Researcher: The target is a tetratricopeptide repeat protein from Lysinibacillus.

Target sequence: MLKNLEQLILSGNFKDAEALYHKIDFQQFHDQLISIAYDNSNILYYTFLHYLLIKEESVELHNLAFSLFVNALTPIEGAYHCALFHAERLVALTNEQDPETLEHLLFLSEVPDKLVSNEKALETCHKILALDPGNKYAKETFKKLAKKK

Starting minibinder: MSRLLRLFLRLSRRRMEAFRRAGGDAVADVIEEAEELDEEIVEAAARGDRHDVSYLVFQLMSVMASIFYVIKNM

Predicted complex (target, then binder):
Amino acid sequence: MLKNLEQLILSGNFKDAEALYHKIDFQQFHDQLISIAYDNSNILYYTFLHYLLIKEESVELHNLAFSLFVNALTPIEGAYHCALFHAERLVALTNEQDPETLEHLLFLSEVPDKLVSNEKALETCHKILALDPGNKYAKETFKKLAKKK
Amino acid sequence: MSRLLRLFLRLSRRRMEAFRRAGGDAVADVIEEAEELDEEIVEAAARGDRHDVSYLVFQLMSVMASIFYVIKNM
């Protein structure tokens, strides 16, 4: 299964790769894709996710795309910018009501590329704490940014 | 411990080994910090502390991004 999915994606056979995607549960697909992309940082793994997203957009595919860029495809130039695109789409799709998707923006404020401003990160902490007052990530981020001024 | 967390830690540990080879002494202290976070994640997961696990995972990802940046600019 892992070898077949990898070969289909790398040969551009997205139609047959999609057929496999529908035959396995999403967690199995997620784990297989992350594992093969980690070993070979090929943009085709993301291109296949994009092919799926065009046909049917979903929160779980956007989450996988974010994870792919921040974990497996980090060597690709622009990876964190791509991750930001999916994180912002996730926040929009969840109407800013899901603390876990908002945490993605906090992470992107910490990467060296400085993709999320300190001002945006503080606003995001506020939104997270309104939804989840005990959220440790938002509390610690707020403390860090408050001290910098 | 969830399947996703086990996969994340496995891949993170492999990347730490590669980073140590590539960066040597330049990244040794930061890799030690990443290894400490790895241990803390395992302990938090064993306690069932989901908020702490989530926070520590993001901290490990941030430390790993810093190591990659150091190596990229060598």
């Amino acid at each position: 299964m892992l070898k077949n999915l990898e070969q289909l994606i790398l040969s551009g056979n997205f139609k047959d790769a999609e057929a496999l995607y529908h035959k396995i549960d999403f967690q199995q697909f997620h784990d297989q894709l992350i594992s093969i992309a980690y070993d070979n940082s090929n943009i085709l793994y993301y291109t296949f996710l994009h092919y799926l997203l065009i046909k049917e957009e979903s929160v779980e595919l956007h989450n996988l795309a974010f994870s792919l860029f921040v974990n497996a495809l980090t060597p690709i130039e622009g990876a964190y910018h791509c991750a930001l695109f999916h994180a912002e789409r996730l926040v929009a799709l969840t109407n800013e009501q899901d603390p876990e998707t908002l945490e993605h923006l906090l992470f992107l404020s910490e990467v060296p590329d400085k993709l999320v401003s300190n001002e945006k990160a503080l606003e995001t902490c506020h939104k997270i704490l309104a939804l989840d007052p005990g959220n440790k990530y938002a509390k610690e981020t707020f403390k860090k940014l408050a001290k910098k001024k | 411990m969830s399947r996703l967390l086990r996969l994340f830690l496995r891949l993170s540990r492999r990347r730490m080994e590669a980073f140590r080879r590539a960066g040597g002494d330049a990244v040794a202290d930061v890799i030690e910090e990443a290894e400490e976070l790895d241990e803390e994640i395992v302990e938090a997961a064993a306690r069932g502390d989901r908020h702490d696990v989530s926070y520590l995972v993001f901290q490990l990802m941030s430390v790993m991004a810093s190591i990659f940046y150091v190596i990229k600019n060598m």

Modeller: Every structure and binding effect here is inferred by computation rather than measured.

Researcher: With R14K and F68V together, does the binder hold the target any differently?

Modeller: Yes, its predicted hold weakens. In the binder's first helix, Arg14 rests against target Tyr38 and forms a salt bridge with target Asp39, while Phe68 in its third helix meets target Pro75. The mutant has no reliable placement, and either shorter side chain could be responsible. The starting design remains the template.

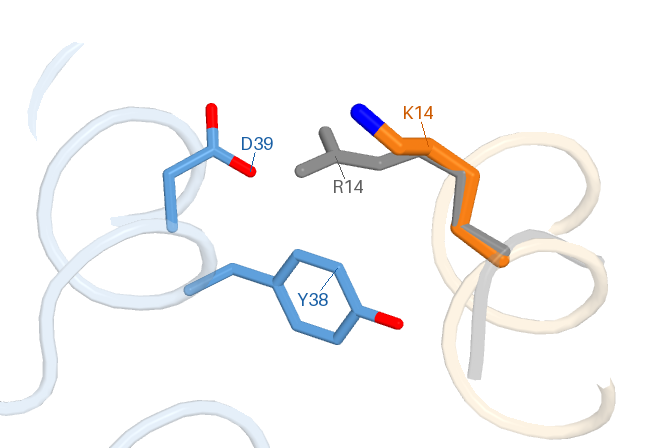
R14K beside target Tyr38 and Asp39, with the old side chain gray, the new one orange and target residues blue. Only one of the repeated predictions is pictured each time, with dashes for its possible hydrogen bonds; only those that persist from model to model count as bonds in the text.

Researcher: Is S66E an improvement or a regression over the template?

Modeller: A predicted improvement, so it becomes the template. Ser66, in the binder's third helix, has no steady partner, and glutamate only grazes target Pro112. Binder Arg14 and Arg15 each give up some contact with target Tyr38, so the contacts don't explain the gain.

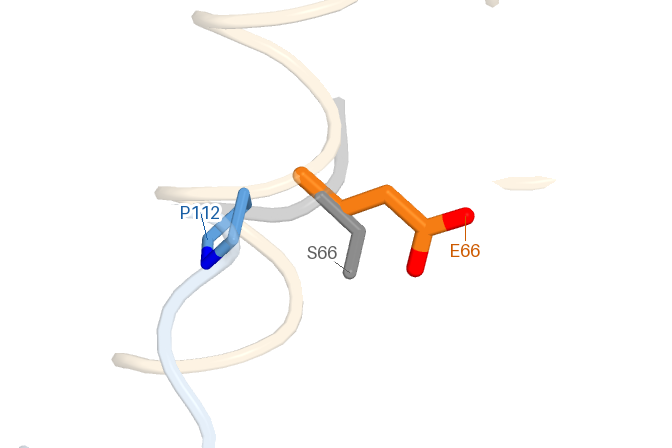
S66E beside target Pro112.

Researcher: What is the expected binding consequence of F8L?

Modeller: Decline, and a steep one. Phe8, in the binder's first helix, only brushes target Asn71, yet the leucine mutant cannot be placed with confidence. So light a contact doesn't account for the loss.

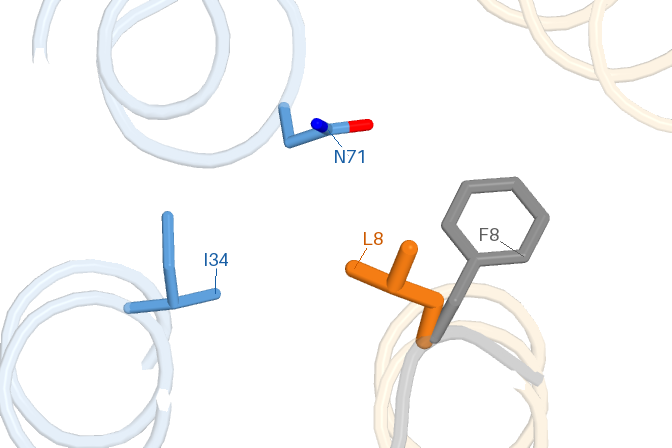
F8L with target Ile34 and Asn71.

Researcher: Does M61I weaken or strengthen the grip?

Modeller: It greatly weakens the modelled grip. Met61, in the binder's third helix, lies against target Val70 and Phe107, and no dependable complex emerges with isoleucine. Both are hydrophobic, so shape probably matters: methionine is long and flexible, whereas isoleucine branches beside the backbone.

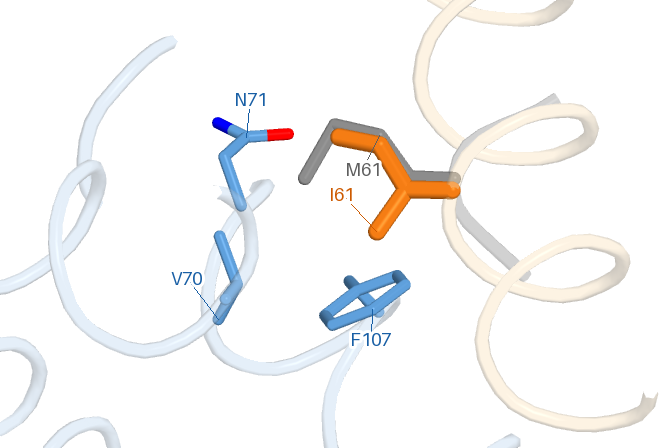
M61I with target Val70, Asn71 and Phe107.

Researcher: Would you estimate that S12E improves, impairs or maintains binding?

Modeller: It likely improves binding, by prediction. Ser12, in the binder's first helix, hardly reaches target Tyr38, whereas glutamate lies against it and makes a hydrogen bond, plausibly thanks to its extra length. Binder Leu11 also gains contact with target Ser35, and binder Arg15 with target Asn71. S12E joins the template.

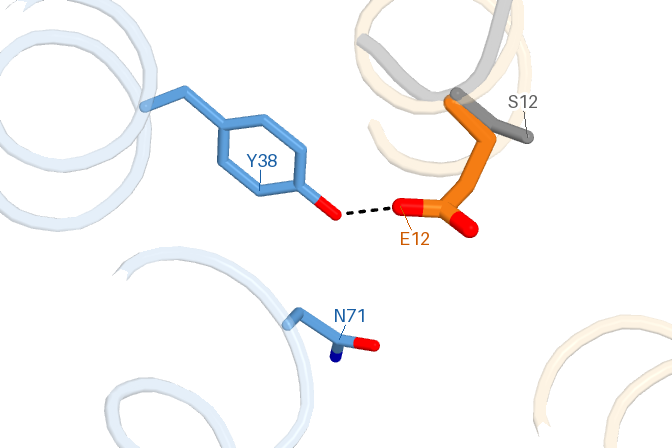
S12E with target Tyr38 and Asn71.

Researcher: Weaker or stronger: the binder with L7F?

Modeller: Much weaker, as computed. Leu7, in the binder's first helix, sits against target Asp31. The mutant's position is uncertain, but a bulky, rigid ring may not fit that space.

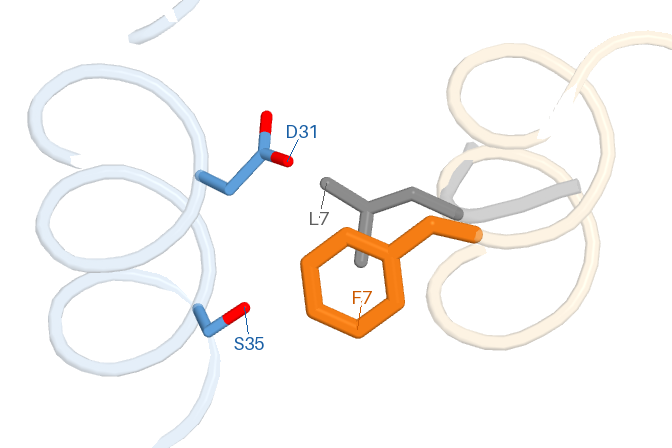
L7F laid onto the template's pose, with target Asp31 and Ser35.

Researcher: If we swap in Q59D, does the hold change?

Modeller: Yes, the predicted hold drops sharply, with no trustworthy pose. Gln59, in the binder's third helix, lightly touches target Glu110 and Tyr137. Aspartate would bring a negative charge near that glutamate, so repulsion is a reasonable guess.

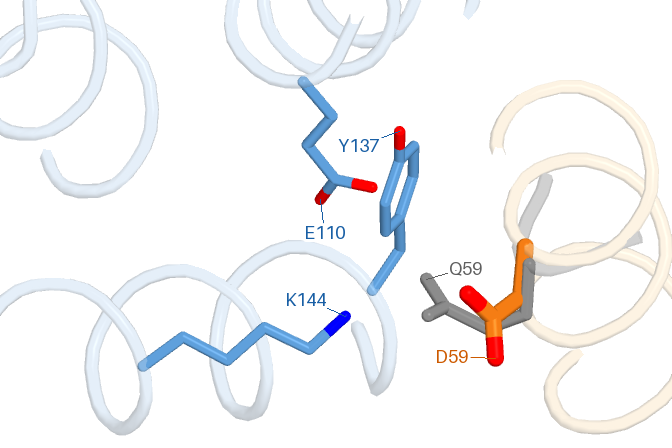
Q59D with target Glu110, Tyr137 and Lys144.

Researcher: Is the mutant with L7I and A65Q an improvement or a regression?

Modeller: A large predicted regression, without a reliable complex. In the template, Leu7 meets target Asp31, and third-helix Ala65 skims target Tyr80 and Val111. Isoleucine's branching may fit poorly, or glutamine may crowd its neighbours, but the effects cannot be separated.

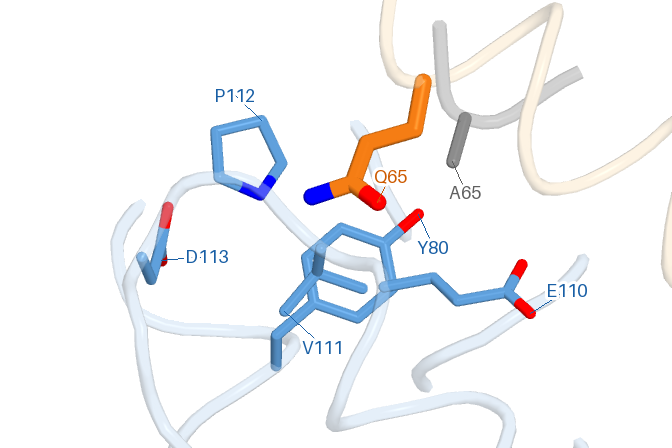
A65Q with target Tyr80, Glu110, Val111, Pro112 and Asp113.

Researcher: Briefly, what does L11M do to binding?

Modeller: A large computed decline. Leu11, in the binder's first helix, contacts target Ser35 and Tyr38, while methionine keeps only Tyr38. Binder Glu12 stops packing against that tyrosine, and binder Arg3 loses its hydrogen bond and packing with target Gln27. The helix may sit less snugly, although binder Ala65 gains contact with target Val111.

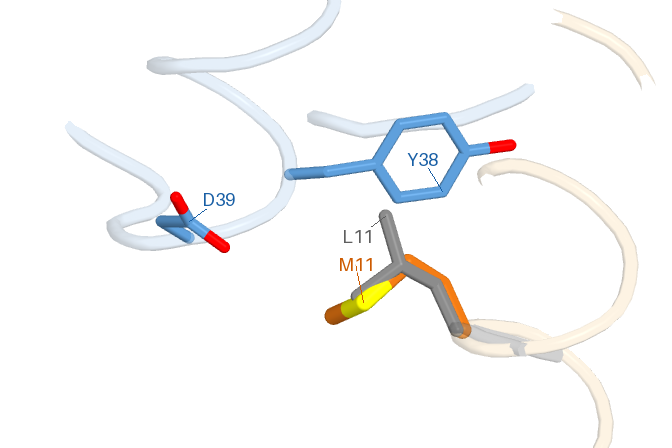
L11M with target Tyr38 and Asp39, the old binder laid onto the new pose.

Researcher: Does H51E strengthen the grip or weaken it?

Modeller: It is predicted to weaken it severely. His51, in the binder's third helix, hydrogen-bonds to target Asp132 and nestles against that residue and Gly134 in the same loop. The mutant finds no convincing placement, perhaps because glutamate repels the aspartate.

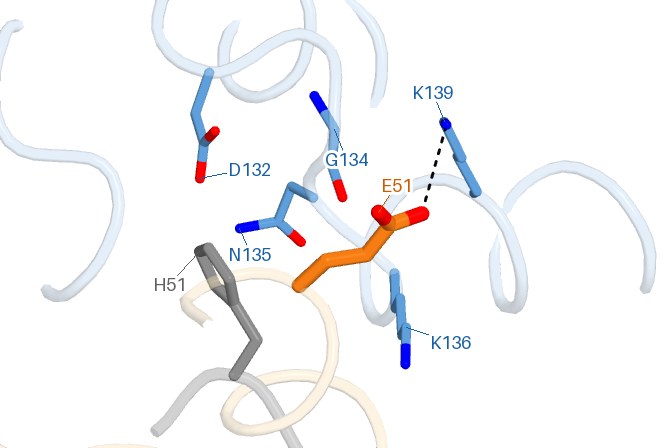
H51E with target Asp132, Gly134, Asn135, Lys136 and Lys139.

Researcher: Should S54R improve, impair or maintain binding?

Modeller: It is expected to improve it greatly. Ser54, in the binder's third helix, scarcely touches target Glu103 in the template. Arginine forms salt bridges with target Glu100 and Glu103 and lies along Glu100. Its reach and positive charge appear to suit this acidic patch, and S54R is carried forward.

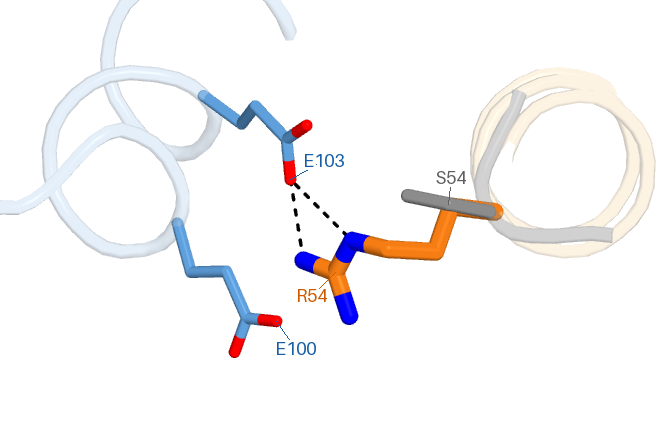
S54R with target Glu100 and Glu103.

Researcher: Weaker or stronger with both L4R and S62V?

Modeller: Stronger, as modelled. In the binder's first helix, Leu4 only grazes target His30, whereas arginine rests on it and hydrogen-bonds to target Gln27. In its third helix, Val62 packs against target Phe107 and Glu110, which serine hardly reaches.

Binder Arg15 and Gln59 gain hydrogen bonds to target Thr74 and Glu110, respectively, though binder Tyr69 loses its bond to target Asp113. Neither substitution can be credited alone, and both enter the template.

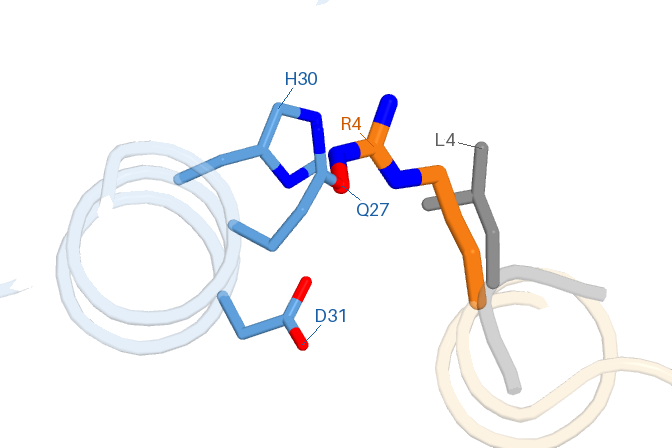
L4R with target Gln27, His30 and Asp31.

Researcher: Does the binder hold on any differently with L11V?

Modeller: Yes, it loses some predicted hold. Valine still meets target Tyr38, but binder Glu12 loses its hydrogen bond and packing there, and binder Leu7 shifts from target Asp31 to Ser35. As with methionine, the cost may lie in disturbing the neighbours.

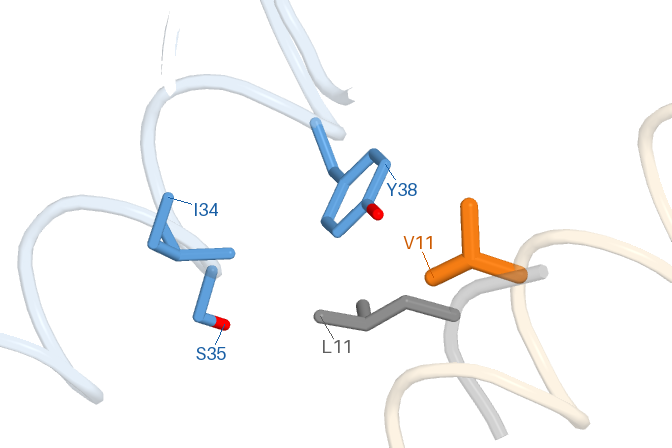
L11V with target Ile34, Ser35 and Tyr38.

Researcher: Is R15L an improvement or a regression?

Modeller: A large computed regression. Arg15, in the binder's first helix, lies against target Tyr38 and hydrogen-bonds to target Thr74 and the backbone of target Asn71. Leucine's side chain cannot make those bonds, which may be why the mutant has no clear pose.

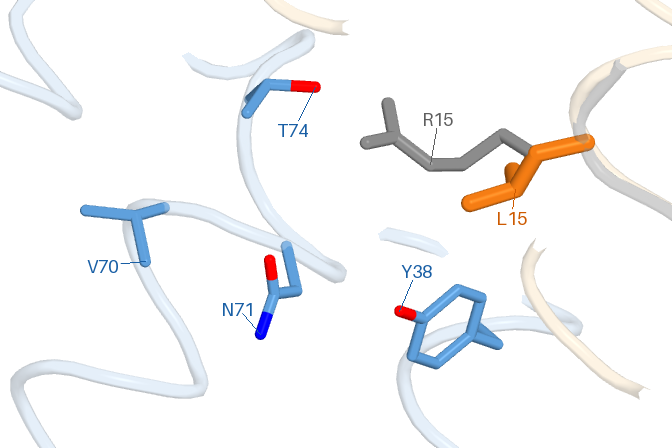
R15L laid onto the template's pose, with target Tyr38, Val70, Asn71 and Thr74.

Researcher: What is the binding consequence of L11G with H51R?

Modeller: None to speak of is predicted, so the template stays. Binder Gly11 nearly loses touch with target Tyr38. Binder Arg51 replaces histidine's hydrogen bond to target Asp132 with a salt bridge and keeps the contacts with target Gly134. One substitution may offset the other, or both may be tolerated. Unlike the methionine and valine mutants, this one preserves binder Glu12's contacts.

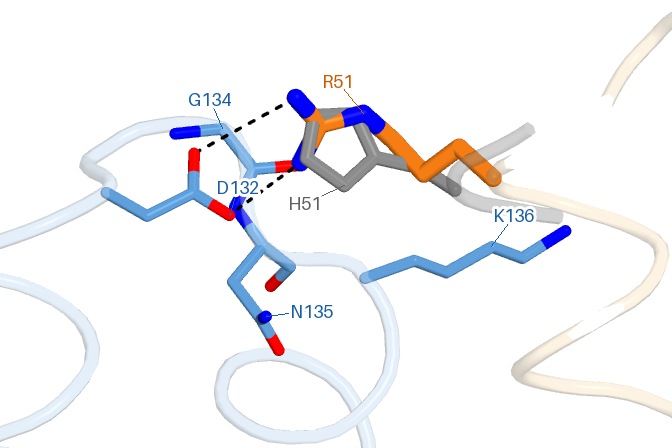
H51R with target Asp132, Gly134, Asn135 and Lys136.

Researcher: Does Y69L weaken or strengthen the grip?

Modeller: Neither; the modelled grip is essentially unchanged. At this position in the binder's third helix, both tyrosine and leucine lean on target Pro112, suggesting that a nonpolar surface is enough. The template keeps Tyr69.

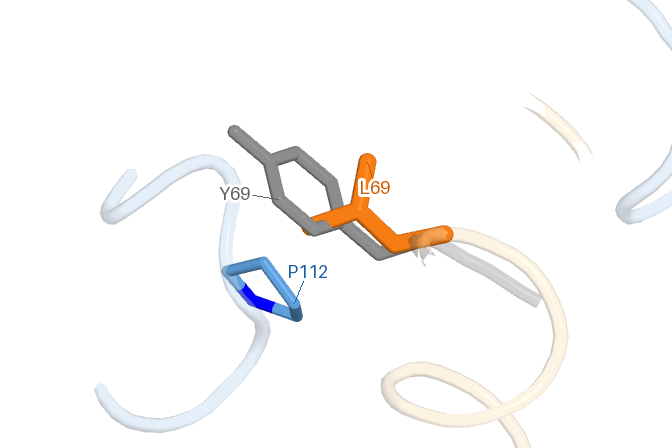
Y69L beside target Pro112.

Researcher: Do R4A and M61S together improve, impair or maintain binding?

Modeller: They likely impair it, by prediction. Binder Ala4 loses arginine's hydrogen bond to target Gln27 and its contact with target His30. Binder Ser61 keeps target Phe107 and hydrogen-bonds to target Asn71, but gives up target Val70. Binder His51 also loses its hydrogen bonds to target Asp132 and Gly134. Either substitution could be responsible, and neither is kept.

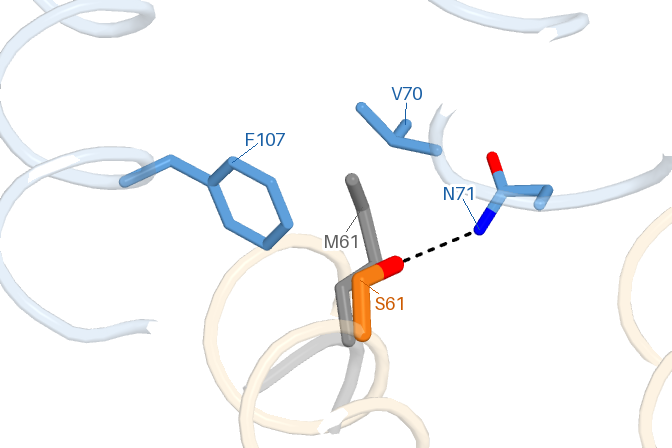
M61S with target Val70, Asn71 and Phe107.

Researcher: Which design ranks best overall?

Modeller: The one carrying L4R, S12E, S54R, S62V and S66E. Its predicted binding is far better than the starting design's, and its interface is modelled with confidence.

Final sequence: MSRRLRLFLRLERRRMEAFRRAGGDAVADVIEEAEELDEEIVEAAARGDRHDVRYLVFQLMVVMAEIFYVIKNM

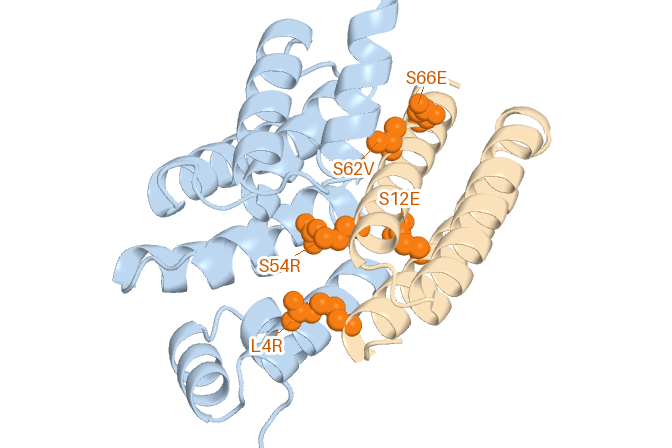
The final complex, with the target pale blue, the binder pale orange and side chains that differ from the start as orange spheres.

Researcher: What does this target want from a binder?

Modeller: On the binder's first helix, the predictions favor long, hydrogen-bonding side chains around target Tyr38, namely Glu12 and Arg15. Binder Leu7 and Leu11 supply packing, and binder Arg14 pairs with target Asp39.

On the third helix, they favor positively charged Arg54 facing target Glu100 and Glu103, and a hydrogen-bond donor such as His51 facing target Asp132. The binder's hydrophobic Phe58, Met61 and Val62 gather around target Phe107, though Phe58 is never varied and Val62 is supported only together with Arg4. Binder Glu66 and Phe8 are preferred for unclear reasons, while position 69 accepts tyrosine or leucine.

The predictions argue against acidic residues at binder positions 51 and 59, leucine at 8 or 15, phenylalanine at 7, methionine or valine at 11, and isoleucine at 61. Even an exchange between hydrophobic residues can be costly here, so shape appears to matter alongside charge.